Researcher: An arginine stands on one of the target's strands, offering a positive charge and a long stem for a binder to lean against. The target is a regulatory protein, or possibly one domain of it, and the binder is an antibody Fv.

The target sequence is: MKKNANPAATVAAWNSAYPAGTEVNYRSHRHATPKRTRTTTEAQVLGGHTAVVWLAGVSGCVALSHCEPA

The starting design is: VH: EVQLVESGGGLVQPGGSLRLSCAASGFTFSSYNMNWVRQAPGKGLEWVSYIYKSGRFTYYADSVKGRFTISRDNAKNSLYLQMNSLRAEDTAVYYCARNGPGRSTILVMYHWGQGTLVTVSS VL: DIQLTQSPSSLSASVGDRVTITCQASQDVTFLLNWYQQKPGKAPKLLIYDASKLHTGVPSRFSGSGSGTDFTFTISSLQPEDIATYYCQQDLSPKSITFGGGTKVEIK

The two are predicted to dock like this:
């Protein structure tokens, strides 16, 4: 999970634009095949460092930077 | 117990308007996403509209975009559907439906009202 | 929009029979497919969500399976109270939610 330079601002921008339930293309890493799914939560800051979200069908939270809104 | 009670249905002429209401009780209304789903007589279910728990995000089926407006008043535990420019094909029973409480059910139609009949006829 | 095609549109079976209904999506919906029961004159009620998860209080004779575009709903032993119309519904996005056309189940 990567740290964000300003995770609170990243989360605020995401939550302003996207409700929980937003369709995304998710990549577990840079070269992974995208998985089409949706968010199940709003975004939040994890551990004071990382903007994260939960996705349908993915165990645990993921970094927002790995999610492209569809 | 969760209750959803629709009202405001009736007979209206083509081109007319109606406002449907759904009164919610037995749960924290402001915590749940809400939908309208309709069913024409003898036909299947058709999703109409969705509103996010905060009221900030709304979505519509293509068949009703520009004519219908979904809204909610979280202080009054109420969901609304303003229906304008009504057509014969809008004739249906209209259900309000609450989405589920958990991450797995946020878009599932978890609880349904009994419906209110809208008839659009000359 | 994602079209859901249910088969068959109606069926008639005896008490105790295994009943199978299929739902085919025009696009990949992963596992995000739900099943509802609607008895005559009543509102629908949720039976199954996420393709295979049984809603609280739903009898274990109801089950669902599938992913992607092809989904199956099964009643393992049909009971008289199962006379209803059954609908599949996809919920990949709140921007476009769709239902199947329904399958009417009757007792012979």
């Amino acid at each position: 999970m990567k740290k964000n330079a300003n995770p609170a601002a990243t989360v605020a921008a995401w939550n302003s634009a996207y409700p929980a339930g937003t369709e995304v293309n998710y990549r577990s890493h840079r070269h992974a095949t995208p998985k089409r799914t949706r968010t199940t939560t709003e975004a939040q800051v994890l551990g004071g460092h990382t903007a994260v979200v939960w996705l349908a069908g993915v165990s645990g939270c993921v970094a927002l930077s790995h999610c492209e809104p569809a | 117990e969760v209750q959803l009670v629709e009202s405001g249905g009736g007979l209206v002429q083509p081109g007319g308007s109606l406002r449907l209401s759904c009164a919610a009780s037995g749960f924290t209304f402001s915590s749940y996403n809400m939908n309208w789903v309709r069913q024409a007589p003898g036909k299947g279910l058709e999703w109409v509209s969705y509103i996010y728990k905060s009221g900030r995000f709304t979505y519509y089926a293509d068949s009703v975009k520009g004519r219908f407006t979904i809204s909610r008043d979280n202080a009054k535990n109420s969901l609304y559907l303003q229906m304008n420019s009504l057509r014969a094909e809008d004739t249906a029973v209209y259900y309000c439906a609450r989405n589920g409480p958990g991450r797995s059910t946020i878009l599932v139609m978890y609880h349904w009202g009994q419906g209110t009949l809208v008839t659009v006829s000359s | 929009d994602i079209q859901l095609t249910q088969s068959p549109s109606s069926l008639s079976a005896s008490v105790g029979d295994r009943v199978t209904i299929t739902c085919q999506a025009s696009q990949d919906v992963t596992f995000l497919l739900n099943w509802y029961q609607q008895k005559p004159g009543k509102a629908p009620k949720l039976l199954i969500y996420d393709a295979s998860k049984l809603h609280t209080g739903v009898p274990s004779r109801f089950s669902g399976s599938g992913s992607g575009t092809d989904f199956t709903f099964t009643i393992s032993s049909l009971q008289p109270e199962d006379i209803a119309t059954y609908y599949c519904q996809q919920d990949l996005s709140p921007k476009s939610i769709t239902f199947g056309g329904g399958t009417k189940v009757e007792i012979k």

How should I read the outcomes?

Modeller: Every structure is modelled, and every outcome is a prediction drawn from it, not a measurement. HC and LC mark the antibody's heavy and light chains, and residues without a label are the target's. Numbering is sequential along each chain, not by an antibody scheme. Each trial is made on the best design so far and compared with it.

Researcher: What happens with leucine in place of HC Ile106 and tryptophan in place of LC Phe31?

Modeller: The predicted effect is negative. The leucine still rests against Ala20 and Thr40, the tryptophan against Ala56 and Gly57, and LC Ser93 now touches Glu23. These contacts don't explain the decline.

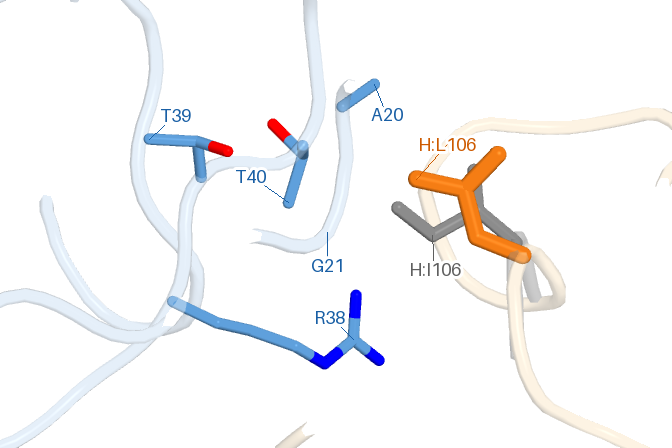
Leucine in place of HC Ile106 near Ala20 and Thr40, with the old side chain gray, the new one orange and target residues blue. The close-ups each come from a single predicted structure, whose polar contacts are dashed; the discussion ignores those that don't recur across predictions.

Researcher: And glutamate in place of both HC Tyr50 and HC Leu107?

Modeller: That is computed to be unfavorable. HC Glu50 gives up the tyrosine's faint contact with Ala20. HC Glu107 lies against Arg38 as the leucine does, but forms no salt bridge to repay the cost of shielding its charge from water. Hydrogen bonds to Arg36 and Glu23 appear elsewhere, while HC Tyr52 loses Ala20 and Glu42.

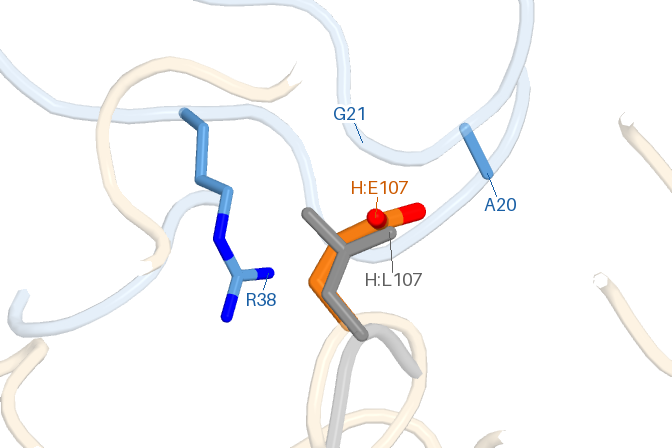
Glutamate in place of HC Leu107, with Gly21 and Arg38.

Researcher: What about threonine in place of both HC Arg56 and LC Leu32?

Modeller: The design is far less likely to bind, by the model. HC Arg56 touches Ser16 and hydrogen-bonds to its backbone, and LC Leu32 lies against Arg38. The threonines seem too short, one losing steady contact and the other only grazing Arg38.

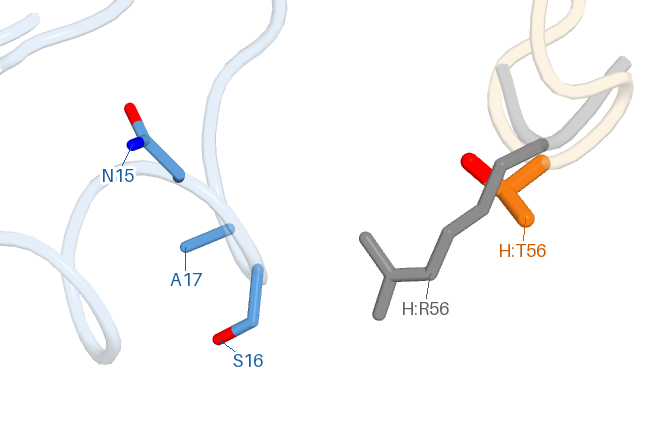
Threonine in place of HC Arg56, beside Asn15 and Ser16.

Researcher: Suppose we put lysine in place of HC Arg103 and isoleucine in place of LC Leu92.

Modeller: The predicted effect is about neutral, and the starting design stays. Lysine, also long and positive, keeps Thr40 and Thr41 but loses Trp54. The isoleucine trades Glu23 for Arg36. New hydrogen bonds to Asn15 and Arg36 may offset the losses, which include HC Ile106's contact with Thr40.

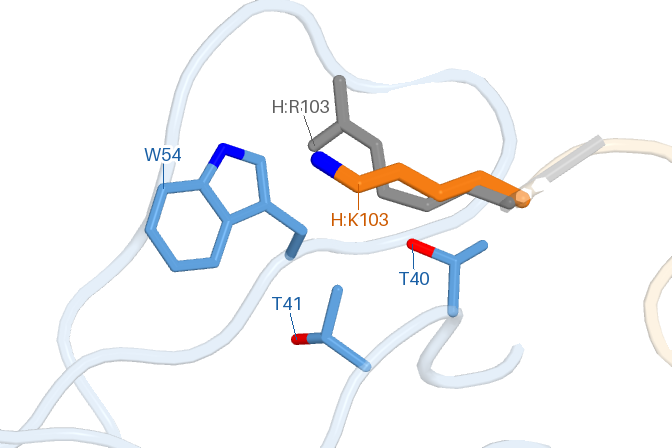
Lysine in place of HC Arg103, with Thr40, Thr41 and Trp54.

Researcher: How about tyrosine in place of HC Ile106 and lysine in place of LC Asp91?

Modeller: This is computed to be strongly unfavorable. No reliable complex emerges, so I can only infer why. Lysine puts a positive charge where aspartate forms a salt bridge with Arg38, and tyrosine may crowd Ala20 and Thr40.

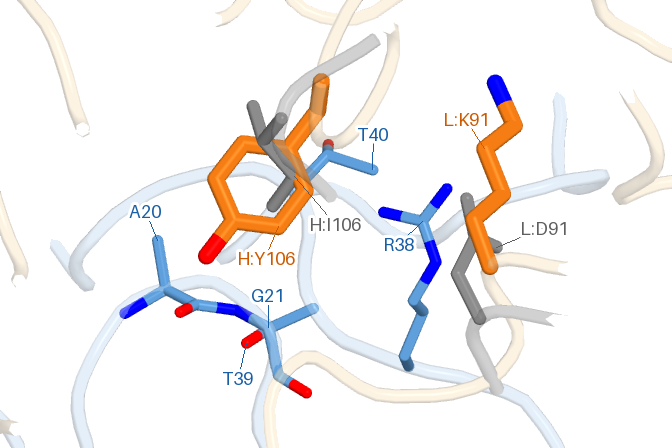
Tyrosine in place of HC Ile106 and lysine in place of LC Asp91, with Ala20, Arg38 and Thr40.

Researcher: And serine in place of HC Arg56, with tyrosine in place of HC Arg103?

Modeller: By the model, binding is less likely. The serine loses Ser16, and the tyrosine keeps Thr40 without Thr41 or Trp54. Either loss could be responsible.

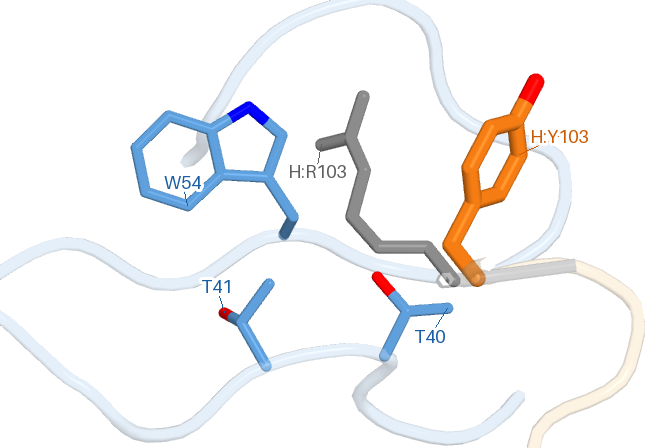
Tyrosine in place of HC Arg103, near Thr40, Thr41 and Trp54.

Researcher: What does arginine in place of HC Tyr59 do, alongside valine in place of HC Arg103?

Modeller: Their predicted effect is negative. The new arginine drops the tyrosine's slight contact with Pro19, and the short valine reaches only Thr40. Gains elsewhere, at Ser16 and Glu23, apparently don't compensate.

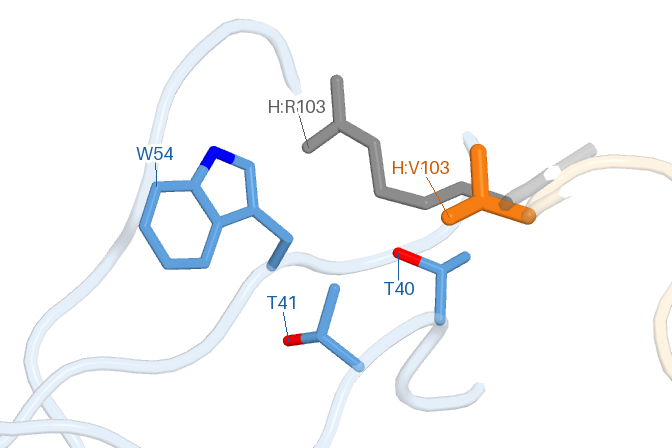
Valine in place of HC Arg103, with Thr40, Thr41 and Trp54.

Researcher: What of histidine in place of HC Arg103 and tyrosine in place of LC Phe31?

Modeller: The pair is computed to be very unfavorable. Histidine keeps both threonines and loses Trp54. The tyrosine leaves Ala56 but still touches Gly57, adding a hydrogen bond to its backbone. Lysine also loses Trp54, in a neutral trial, so that alone hardly explains so large a drop.

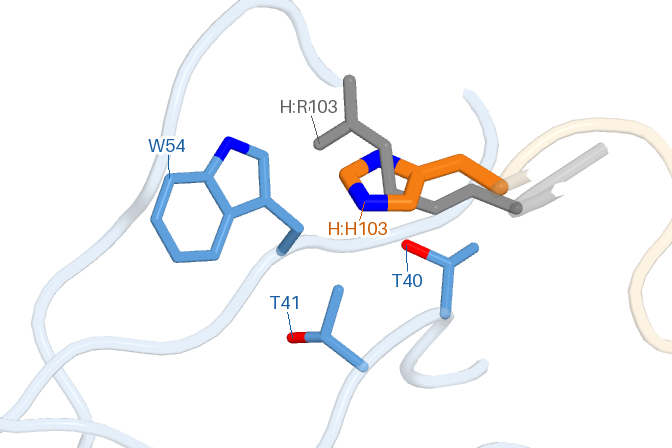
Histidine in place of HC Arg103, beside Thr40, Thr41 and Trp54.

Researcher: Take leucine in place of LC Phe31 and glycine in place of LC Asp91.

Modeller: The model makes binding much less likely. The leucine lets go of Ala56 and Gly57, and HC Phe57 loses Tyr18. Glycine keeps the backbone hydrogen bond to Arg38 but cannot form the salt bridge, a plausible cost despite new contacts with Arg38 and Glu23 elsewhere.

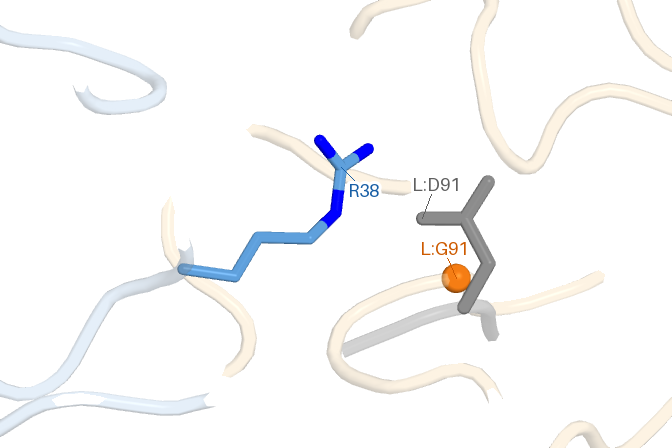
Glycine in place of LC Asp91, facing Arg38.

Researcher: And asparagine in place of HC Tyr52, with leucine in place of LC Phe31?

Modeller: The predicted effect is positive, and this becomes the best design so far. Neither new residue holds the target steadily, so the tyrosine's contacts with Pro19, Ala20 and Glu42 go, as do the phenylalanine's. Instead, HC Lys53 forms a salt bridge with Glu42, HC Ile106 reaches Arg38 and LC Ser93 touches Glu23. Smaller side chains may let their neighbors settle better. Since both trials contain LC Leu31, the previous drop probably owes more to the glycine.

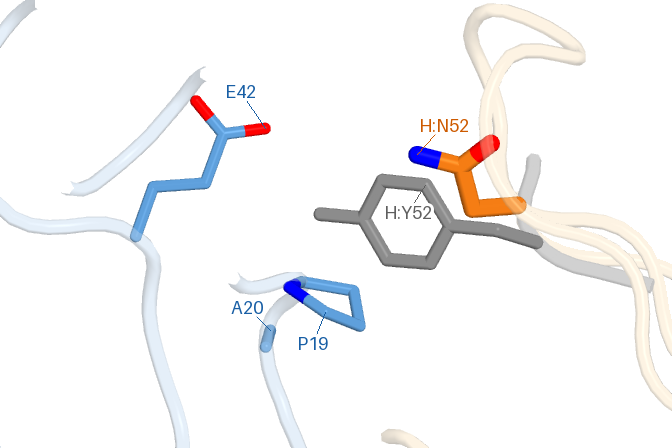
Asparagine in place of HC Tyr52, near Pro19, Ala20 and Glu42.

Researcher: From there, what about tyrosine in place of HC Arg56 and asparagine in place of LC Leu92?

Modeller: That is computed to be unfavorable. The tyrosine touches Ser16 and bonds to its backbone, whereas the arginine here only brushes Asn15. But LC Asn92 loses the leucine's contact with Glu23 and its backbone hydrogen bond to Arg38, and LC Leu32 slips off Ala56. The light chain's losses seem to weigh more.

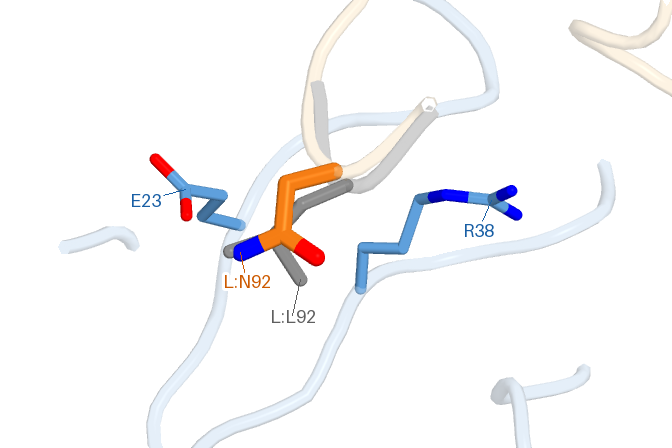
Asparagine in place of LC Leu92, with Glu23 and Arg38.

Researcher: Suppose it is glutamate in place of HC Arg56 and serine in place of HC Phe57.

Modeller: Binding becomes far less likely, by the model, which cannot place the antibody with confidence. The phenylalanine covers Ala17, Tyr18 and Pro19, and serine is presumably too small and polar for that. The charge reversal next door may contribute.

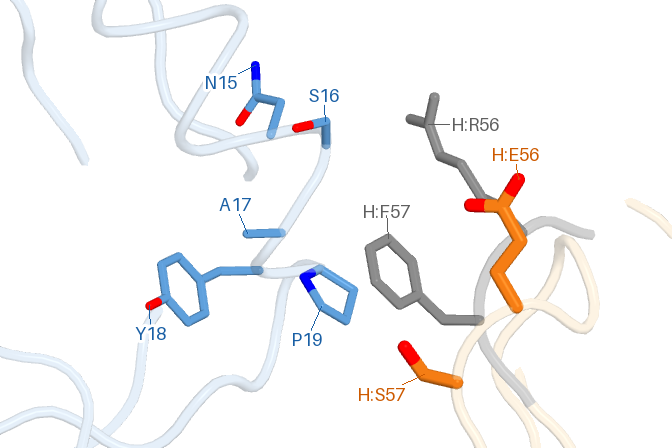
Serine in place of HC Phe57 and glutamate in place of HC Arg56, along Asn15 to Pro19.

Researcher: And tyrosine in place of both HC Phe57 and LC Leu32?

Modeller: The predicted effect is strongly negative, with no dependable arrangement of the complex. An added hydroxyl may not suit the patch around Pro19, or a ring may not fit where the leucine meets Arg38 and Ala56.

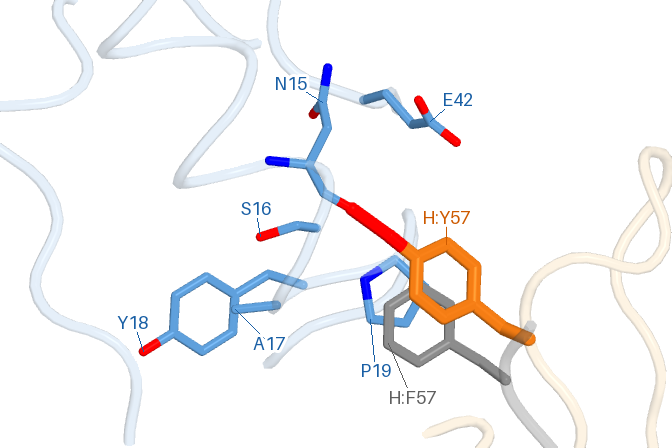
Tyrosine in place of HC Phe57, near Ala17, Tyr18 and Pro19.

Researcher: What comes of phenylalanine in place of HC Tyr59 and asparagine in place of LC Pro94?

Modeller: Together they are computed to be favorable, and both carry forward. The phenylalanine sits against Pro19 just as the tyrosine does in the best design so far. LC Asn94 keeps the contact with Gly21 and adds hydrogen bonds to the backbones of Ala20 and Gly21. Unlike proline, it has a backbone NH to donate, which may help, though neither change is tested alone. HC Leu107 gains Gly21, and LC Gln27 and LC Leu92 gain Arg36, while the earlier gains at Glu42, Arg38 and Glu23 disappear.

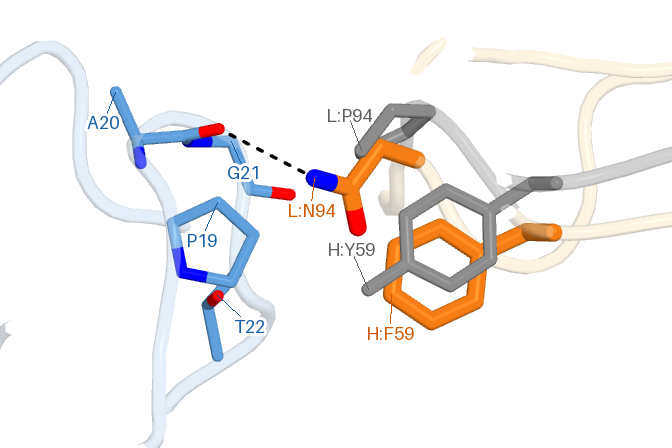
Asparagine in place of LC Pro94 and phenylalanine in place of HC Tyr59, with Pro19, Ala20 and Gly21.

Researcher: How about threonine in place of HC Ile106 and asparagine in place of LC Leu32?

Modeller: That design is much less likely to bind, by the model. The threonine keeps Ala20 but swaps close contact with Thr40 for a hydrogen bond to its backbone. The asparagine bonds to Arg38 instead of resting against it and Ala56. Hydrogen bonds seem a poor exchange for nonpolar contact here.

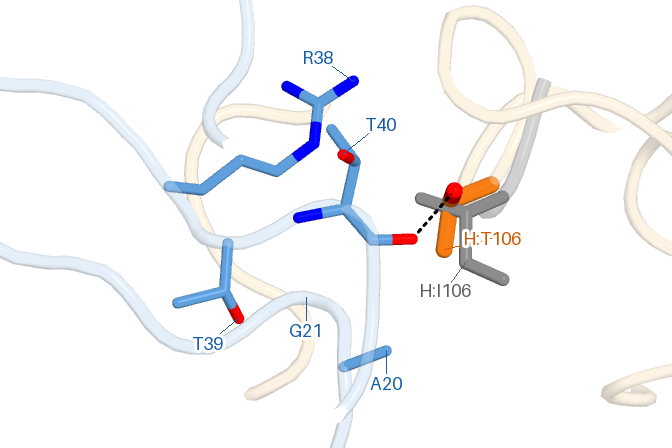
Threonine in place of HC Ile106, near Ala20 and Thr40.

Researcher: And lysine in place of HC Asn52, with tyrosine in place of LC Asn94?

Modeller: The predicted effect is large and negative. Where HC Asn52 only skims Pro19, the lysine lies against it and forms a salt bridge with Glu42. The tyrosine covers Pro19, Gly21 and Thr22 but loses the hydrogen bonds to the target's backbone. HC Phe57 loses Tyr18, HC Phe59 loses Pro19 and HC Leu107 loses Gly21, suggesting that the added bulk displaces them.

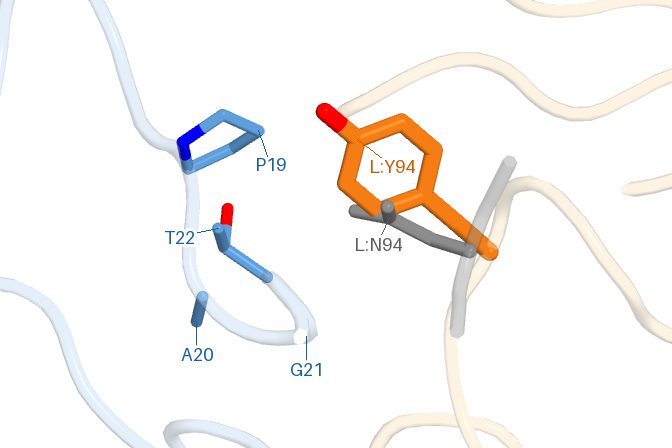
Tyrosine in place of LC Asn94, along Pro19 to Thr22.

Researcher: Which design is best overall?

Modeller: The one carrying HC Asn52, HC Phe59, LC Leu31 and LC Asn94. Its interface is modelled with confidence, and it is predicted to be far more likely to bind than the starting design.

Its sequence is: VH: EVQLVESGGGLVQPGGSLRLSCAASGFTFSSYNMNWVRQAPGKGLEWVSYINKSGRFTFYADSVKGRFTISRDNAKNSLYLQMNSLRAEDTAVYYCARNGPGRSTILVMYHWGQGTLVTVSS VL: DIQLTQSPSSLSASVGDRVTITCQASQDVTLLLNWYQQKPGKAPKLLIYDASKLHTGVPSRFSGSGSGTDFTFTISSLQPEDIATYYCQQDLSNKSITFGGGTKVEIK

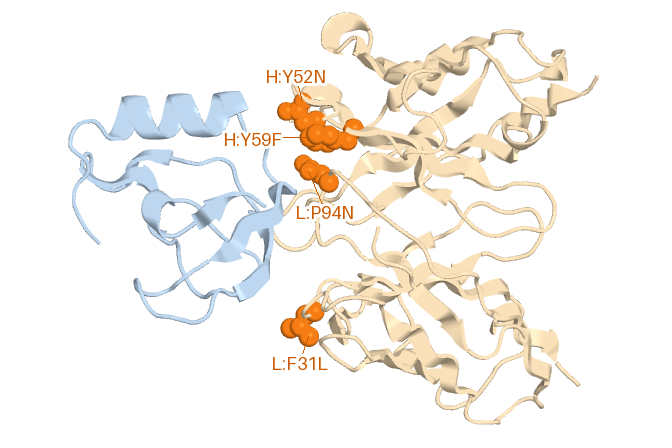
The whole final complex, with the target pale blue, the binder pale orange and side chains that differ from the start as orange spheres.

Researcher: So what does this target want from a binder?

Modeller: The changes come in pairs, so single positions remain inferences. The predictions favor meeting Arg38 with a negative charge at LC 91, flanked by leucines at LC 32 and HC 107. They favor phenylalanines at HC 57 and HC 59 around Pro19, isoleucine at HC 106 against Ala20 and Thr40, and asparagine at LC 94 bonding to the backbone of Ala20 and Gly21. HC 103 suits a long, positive side chain across Thr40 and Thr41, HC 56 an arginine reaching Ser16, and LC 92 a branched nonpolar one near Glu23 and Arg36.

They argue against removing or reversing the charge facing Arg38, making the nonpolar contacts polar, and putting bulky side chains at HC 52, LC 31 or LC 94, even when those add contacts.